Interviewer: A tyrosine sits one helical turn from a lysine on our target, a phage tail lysozyme domain-containing protein from Acinetobacter.

The target sequence is: MASLLQKQVYQAYLNAGLSPNQARIITAEVGREGSFSPKNLFGVHIDPKNGAANLGMLSWQGNRGQALYQDLKSKGLIKGNGILPTQEALNSMAHFSVNEMRNNKAYSKTAQTFLNNPDIDYQTGAAVLGRDYIRWRYDDPVYKSGHVNRDKFYQAMGGVVGQQSQQEYKPEYVPQNLLQAKSGYKAEYVPKDNLTQEGYQPEYVPQQLLGG

The starting 66-residue minibinder is: MEKVKKEYEKAQKRYREFKSVFEEVFEKGGKATKKDFEKLFEALVLLAFQVKGLKEEIAEELERRQ

Predicted starting complex, target first:
């Protein structure tokens, strides 16, 4: 059973214009990044091993992280040194993801293979996202647990995607047509695969949800 | 080389901003507030983003020079 936060991330990707199939796949990658803990979804941390700052649900770094920070700050979605823990902030991060894929030519393979293929199969979608877009250590055997964790989050959404969920909240995000934005920055960012268990256990991922 | 130089200048600017905020917080000592430390952390995060961007541009420039 998927946590509330996992379902909210999934909804954010639907709001960004992805199909249920596409949204399920990239939401599993968000799960791999930080298990949907609020600290990872809405936080920033600096990796003590290499000094890299990581921002938000896909651990954006470098020039990508700076661009996300400026985008969220311009929308009033930064409070203190974190992201506001709201559906609007999740929607904004998901829109930022989709706009990166669409508009930055560094991710043109992701746009062609993932974004333009609403019915992409899970393995193909996860591979292009992991290798070409997120750029985590997808092929490094040291990080093979990332695949196991991504699979668990993907399976957890199977029951939810098959059921139409009722959403009674007013979204803080105002729906718009799919935005076409051109980005001039070059992204060479390779996110770390960091499954953080930072001493708090989110109530949103009960142990019984492992394995779907 | 000119992209590397631009990224280096941006990193120098972020460092000066961080140093300025650090000196302000240090001068306050025990009077520093939570907001003062949030400002310091923001400056550190922005510097960390920019250093990563500089490292990436250097790596790309080295690849172009082969």
């Amino acid at each position: 059973m998927a946590s509330l936060l996992q379902k909210q991330v999934y909804q954010a990707y639907l709001n960004a214009g992805l199909s249920p199939n596409q949204a399920r796949i990239i939401t599993a990658e968000v799960g791999r990044e930080g298990s949907f803990s609020p600290k990872n979804l809405f936080g920033v941390h600096i990796d003590p091993k290499n000094g890299a700052a990581n921002l938000g649900m896909l651990s954006w770094q470098g020039n990508r992280g700076q661009a996300l920070y400026q985008d969220l700050k311009s929308k009033g979605l930064i409070k203190g040194n974190g992201i506001l823990p709201t559906q609007e902030a999740l929607n904004s991060m998901a829109h930022f993801s989709v706009n990166e894929m669409r508009n930055n030519k560094a991710y043109s393979k992701t746009a062609q293979t993932f974004l333009n293929n609403p019915d992409i199969d899970y393995q193909t979608g996860a591979a292009v996202l992991g290798r070409d877009y997120i750029r985590w250590r997808y092929d490094d055997p040291v990080y093979k647990s990332g695949h196991v964790n991504r699979d668990k989050f993907y399976q957890a959404m199977g029951g939810v995607v098959g059921q139409q969920s009722q959403q009674e909240y007013k979204p803080e995000y105002v729906p718009q047509n799919l935005l076409q934005a051109k980005s001039g920055y070059k992204a060479e960012y390779v996110p770390k695969d960091n499954l953080t268990q930072e001493g708090y256990q989110p109530e949103y991922v009960p142990q019984q949800l492992l394995g779907g | 080389m000119e992209k590397v130089k631009k990224e280096y200048e941006k990193a120098q600017k972020r460092y000066r901003e961080f140093k300025s905020v650090f000196e302000e917080v240090f001068e306050k000592g025990g009077k520093a507030t939570k907001k003062d430390f949030e400002k310091l952390f923001e400056a550190l995060v922005l510097l960390a983003f920019q250093v990563k961007g500089l490292k990436e541009e250097i790596a790309e420039e080295l690849e172009r020079r082969q």

How are its designs judged?

Designer: Every structure and binding outcome here is a computed prediction, with no assay behind it. Each design is compared with the template, the best design so far.

Interviewer: Binder Glu42 packs against and hydrogen-bonds to target Tyr69 and forms a salt bridge with target Lys73; binder Glu56 has no steady contact. Do Glu42Lys and Glu56Ile leave binding better or worse?

Designer: Far worse, by prediction, with no reliable pose. Lysine probably repels target Lys73, though the mutations aren't separated.

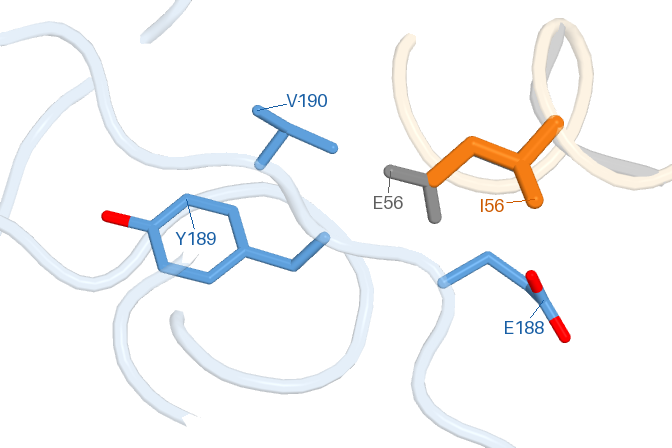
Glu56Ile is overlaid on the template's pose, old side chain gray and new orange, with target Glu188, Tyr189 and Val190 in blue. The close-ups each come from a single predicted structure, whose polar contacts are dashed; the text follows the consensus of the predictions, so the two can differ.

Interviewer: Binder Gly53 grazes target Gly62 and Asn63, and binder Lys55 grazes target Asn50. Good or bad for binding: Gly53Tyr with Lys55Asn?

Designer: Very bad, as modelled. The binder can't be placed with confidence, perhaps because a ring won't fit where glycine sat.

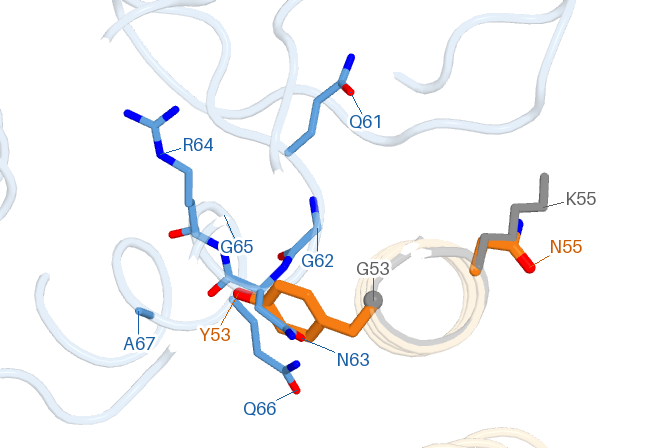
Gly53Tyr and Lys55Asn are overlaid on the template's pose, with target Gln61 through Ala67.

Interviewer: Binder Lys52 rests against target Gly62, while binder Phe37 has no steady partner. True or false: Phe37Leu with Lys52Asp changes binding very little.

Designer: False; predicted binding deteriorates. The aspartate touches target Ala52 and hydrogen-bonds to target Ala53's backbone, but the pose shifts and binder Phe41 leaves target Val44. That lost packing may outweigh the bond.

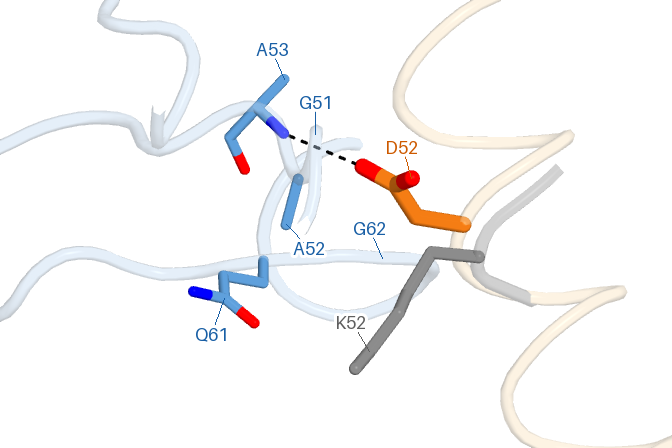
Lys52Asp appears with target Ala52, Ala53 and Gly62.

Interviewer: Binder Leu44 touches target Ile46, and binder Phe49 nestles among target Ala53, Leu55, Gln61, Gly62, Gly65 and Gln66. Say we introduce Leu44Phe and Phe49Gln. Gain, loss, or no real change?

Designer: A large predicted loss, with no convincing pose. Flexible, polar glutamine probably can't replace a flat ring against that glycine-lined surface, though the other mutation may contribute.

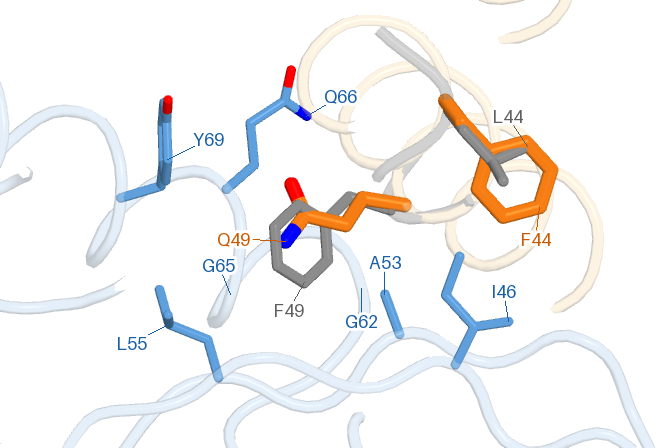
Phe49Gln and Leu44Phe are overlaid on the template's pose, with target Ile46, Leu55, Gly62 and Gly65.

Interviewer: Binder Leu44 and Val45 touch target Ile46 and Val44, respectively. Does Leu44Tyr with Val45Leu weaken binding?

Designer: No, it strengthens predicted binding, and this becomes the template. In a shifted pose, the tyrosine keeps target Ile46, the leucine spans target Val44 and Tyr69, and binder Lys52 gains target Gln61. Leucine's longer reach plausibly helps, though either mutation could be responsible.

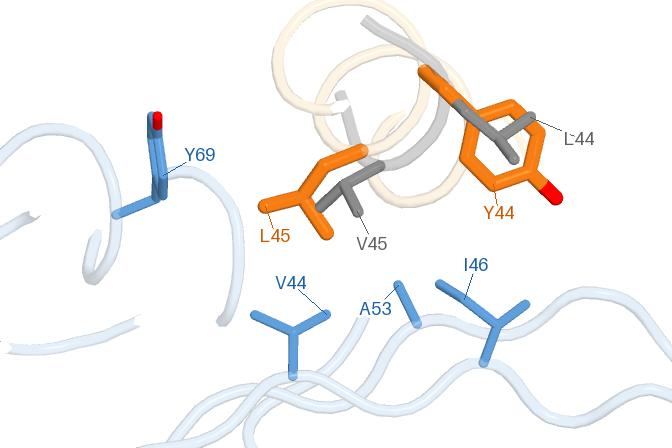
Val45Leu and Leu44Tyr appear with target Val44, Ile46 and Tyr69.

Interviewer: Binder Arg14, on the first helix, hydrogen-bonds to target Gln66; binder Gly53, on the second, skims target Gly62 and Asn63. Tell me whether Arg14Tyr with Gly53Ser binds better or worse.

Designer: Worse, in the prediction. The pose moves, tyrosine keeps the bond, and serine hydrogen-bonds to target Asn63's backbone and side chain. These contacts don't explain the decline.

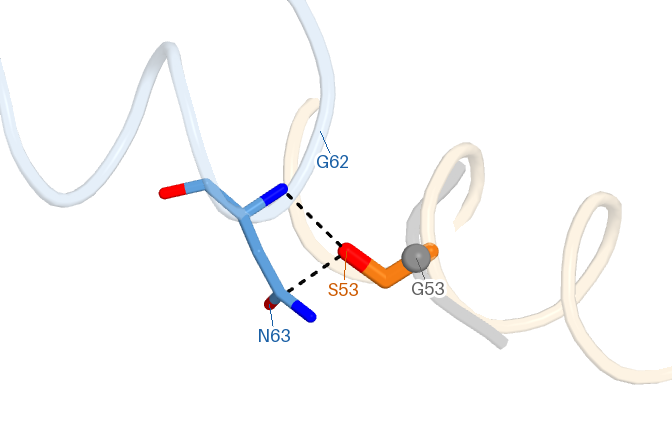
Gly53Ser appears with target Gly62 and Asn63.

Interviewer: Binder Phe41 lies against target Val44 and Asn81, and binder Tyr44 against target Ile46. Good or bad: Phe41Tyr with Tyr44Trp?

Designer: Bad for computed binding. Tryptophan retains target Ile46, but the new tyrosine keeps only target Asn81. Both side chains grow, so they may fit less comfortably.

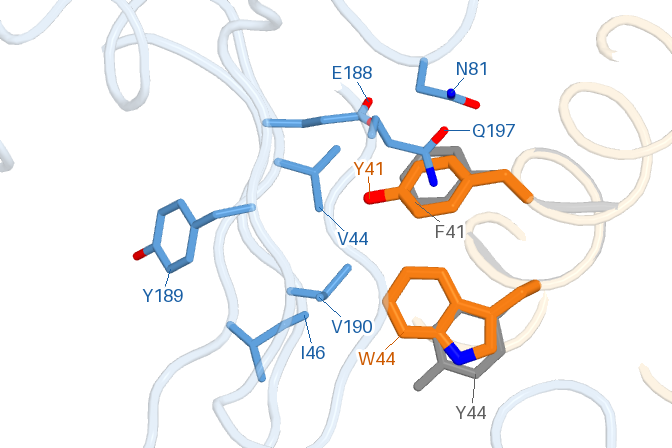
Phe41Tyr and Tyr44Trp appear with target Val44, Ile46 and Asn81, the template overlaid on the new pose.

Interviewer: Binder Glu38 touches target Gly80, near binder Phe41 on target Val44 and Asn81. True or false: Glu38Pro with Phe41Tyr changes binding very little.

Designer: False; modelled binding deteriorates sharply, leaving the pose uncertain. Proline lacks the backbone hydrogen a helix uses, so it may distort the second helix.

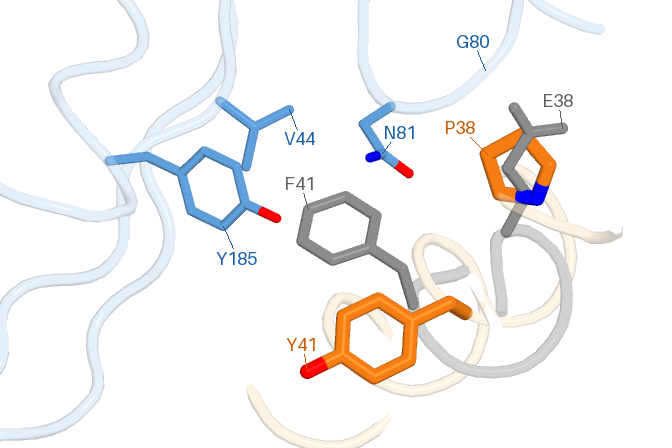
Phe41Tyr and Glu38Pro are overlaid on the template's pose, with target Val44, Gly80 and Asn81.

Interviewer: Binder Glu42 engages target Tyr69 and Lys73, while binder Gln50 now only brushes target Asn63 and Gln66. Say we introduce Glu42Leu and Gln50Ser. Gain, loss, or no real change?

Designer: A large computed loss. Leucine still touches target Tyr69, but the hydrogen bond and salt bridge vanish, and serine has no steady partner. The shifted binder gains contacts with target Asn63 and Ile46, while its Leu45 leaves target Tyr69. Packing alone probably can't replace the carboxylate.

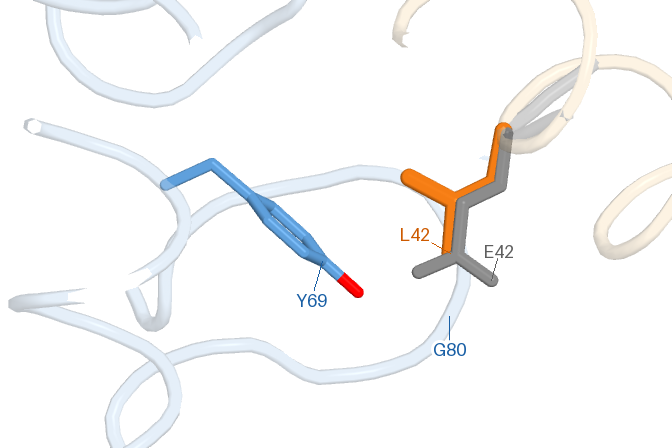
Glu42Leu appears with target Tyr69 and Gly80, the template overlaid on the new pose.

Interviewer: Binder Phe49 covers the patch around target Leu55 and Gly65, and binder Lys52 meets target Gln61 and Gly62. Does Phe49Ile with Lys52Arg weaken binding?

Designer: Yes, predicted binding falls greatly, and no dependable pose emerges. Isoleucine is hydrophobic but branched, suggesting that the ring's shape matters, although arginine may share the blame.

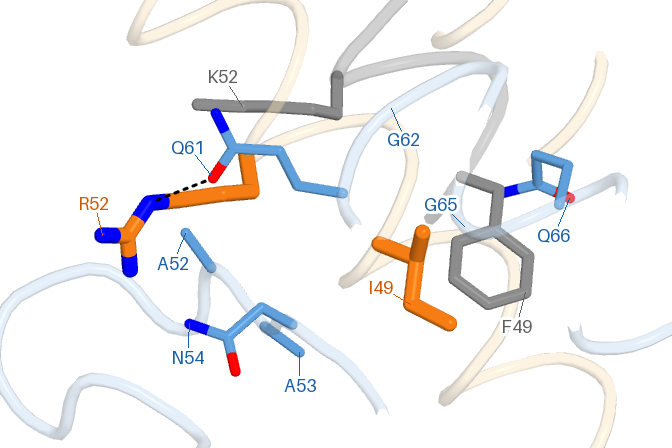
Phe49Ile and Lys52Arg appear with target Ala53, Gln61, Gly62 and Gly65.

Interviewer: Binder Lys52 leans on target Gln61 and Gly62; binder Gly53 just reaches target Gly62 and Asn63. Do Lys52Gln and Gly53Ala leave binding better or worse?

Designer: Better, as predicted by the model, and both join the template. Glutamine keeps only target Gly62, and alanine's contacts remain faint, so contacts don't explain it. Alanine may steady the helix while staying small.

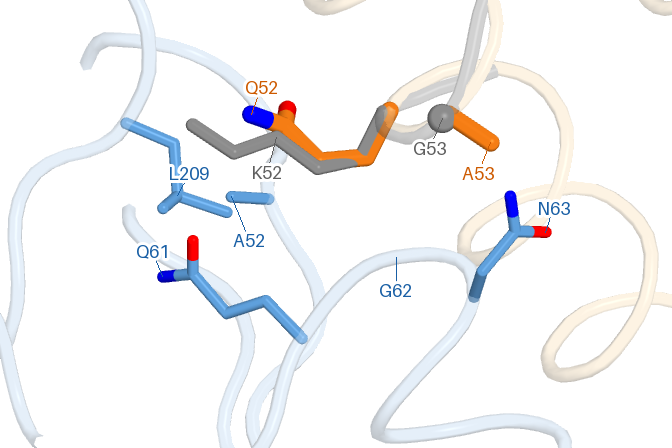
Lys52Gln and Gly53Ala appear with target Gln61, Gly62 and Asn63.

Interviewer: Binder Phe41 contacts target Val44 and Asn81, and binder Ala48 scarcely reaches target Ala53. Good or bad: Phe41Asn with Ala48Leu?

Designer: Good for predicted binding, so both carry forward. The pose adjusts: asparagine meets target Tyr189, leucine packs against target Ile46 and Ala53, and binder Glu38 gains a backbone hydrogen bond with target Asn81. Leucine may fill space that alanine left empty, though its effect isn't isolated.

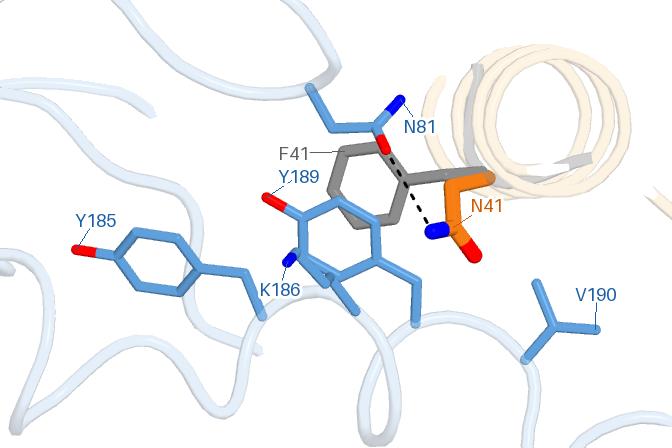
Phe41Asn appears with target Asn81 and Tyr189, the previous template overlaid on the new pose.

Interviewer: Binder Glu7 hydrogen-bonds to target Asn63, and binder Leu54 brushes target Val205. True or false: Glu7Tyr with Leu54Phe changes binding very little.

Designer: False; computed binding deteriorates greatly. Tyrosine bonds to and packs against target Asn63, but phenylalanine has no steady contact, and binder Ala53 loses the packing it now has in the template against that asparagine. The added bulk may force the accompanying shift in pose.

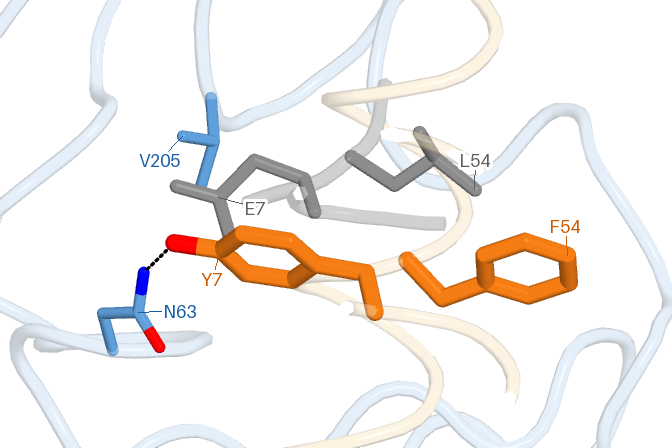
Glu7Tyr and Leu54Phe appear with target Asn63 and Val205.

Interviewer: Binder Glu7 bonds to target Asn63, and binder Leu48 sits against target Ile46 and Ala53. Say we introduce Glu7Lys and Leu48Phe. Gain, loss, or no real change?

Designer: A large modelled loss, without a trustworthy pose. The ring may overfill leucine's space, or the charge reversal may hurt.

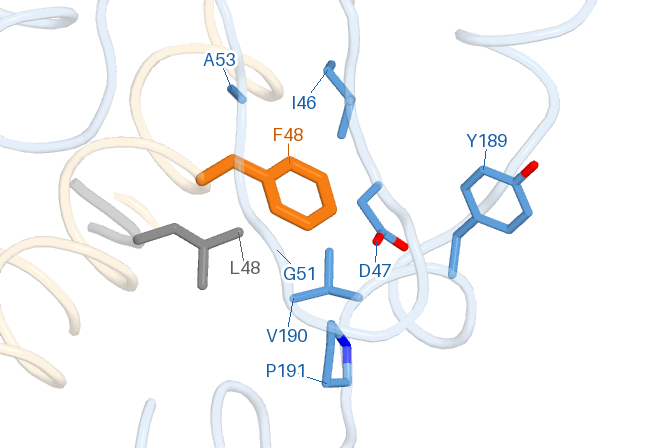
Leu48Phe appears with target Ile46, Ala53 and Tyr189.

Interviewer: Binder Glu42 pairs with target Tyr69 and Lys73; binder Arg65 has no lasting contact. Does Glu42Phe with Arg65Leu weaken binding?

Designer: Yes, severely in the prediction, and the placement is unreliable. As with lysine and leucine at binder position 42, losing the carboxylate is the likely cause.

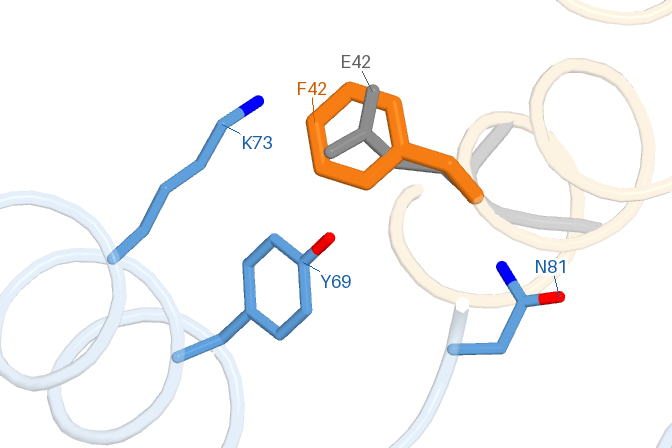
Glu42Phe is overlaid on the template's pose, with target Tyr69, Lys73 and Asn81.

Interviewer: Binder Leu45 bridges target Val44 and Tyr69, while binder Leu62 has no steady partner. Do Leu45Val and Leu62Gln leave binding better or worse?

Designer: Far worse, as computed. Valine reaches only target Val44, and glutamine finds no partner. The pose shifts, separating binder Glu7 and Ala53 from target Asn63 and breaking binder Arg14's bond to target Gln66. This again suggests that leucine's reach matters, though glutamine could disturb the binder's fold.

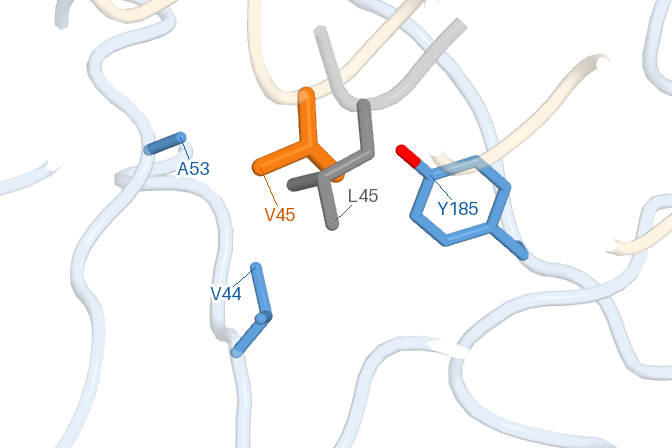
Leu45Val appears with target Val44, Ala53 and Tyr185, the template overlaid on the new pose.

Interviewer: Which design is best overall?

Designer: The one carrying Phe41Asn, Leu44Tyr, Val45Leu, Ala48Leu, Lys52Gln and Gly53Ala. It is predicted to bind far better than the start, with a confidently modelled interface.

Its sequence is: MEKVKKEYEKAQKRYREFKSVFEEVFEKGGKATKKDFEKLNEAYLLLLFQVQALKEEIAEELERRQ

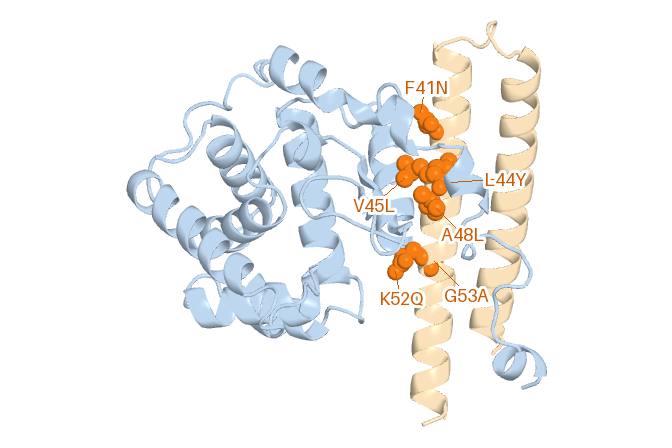
The whole final complex shows the target in pale blue and the binder in pale orange, with side chains changed from the start as orange spheres.

Interviewer: What does this target want from a binder?

Designer: The predictions favor a second helix presenting glutamate at 42 to target Tyr69 and Lys73, and phenylalanine at 49 to the surface around target Gly62 and Gly65. Between them, they favor leucines at 45 and 48, covering target Val44, Tyr69, Ile46 and Ala53. Binder Asn41 and Tyr44 end up against target Tyr189, while neutral Gln52 and small Ala53 on the binder suit the target's Gly62 and Asn63 loop.

The binder's first helix adds hydrogen bonds from Glu7 and Arg14 to target Asn63 and Gln66, plus aromatic packing against target Val190, Leu195, Tyr200 and Val205.

Because the mutations come in pairs, each individual preference is an inference. Still, the predictions favor keeping the binder's carboxylate at 42, ring at 49 and reach at 45, and avoiding proline at 38 and bulky rings at 48 or 53.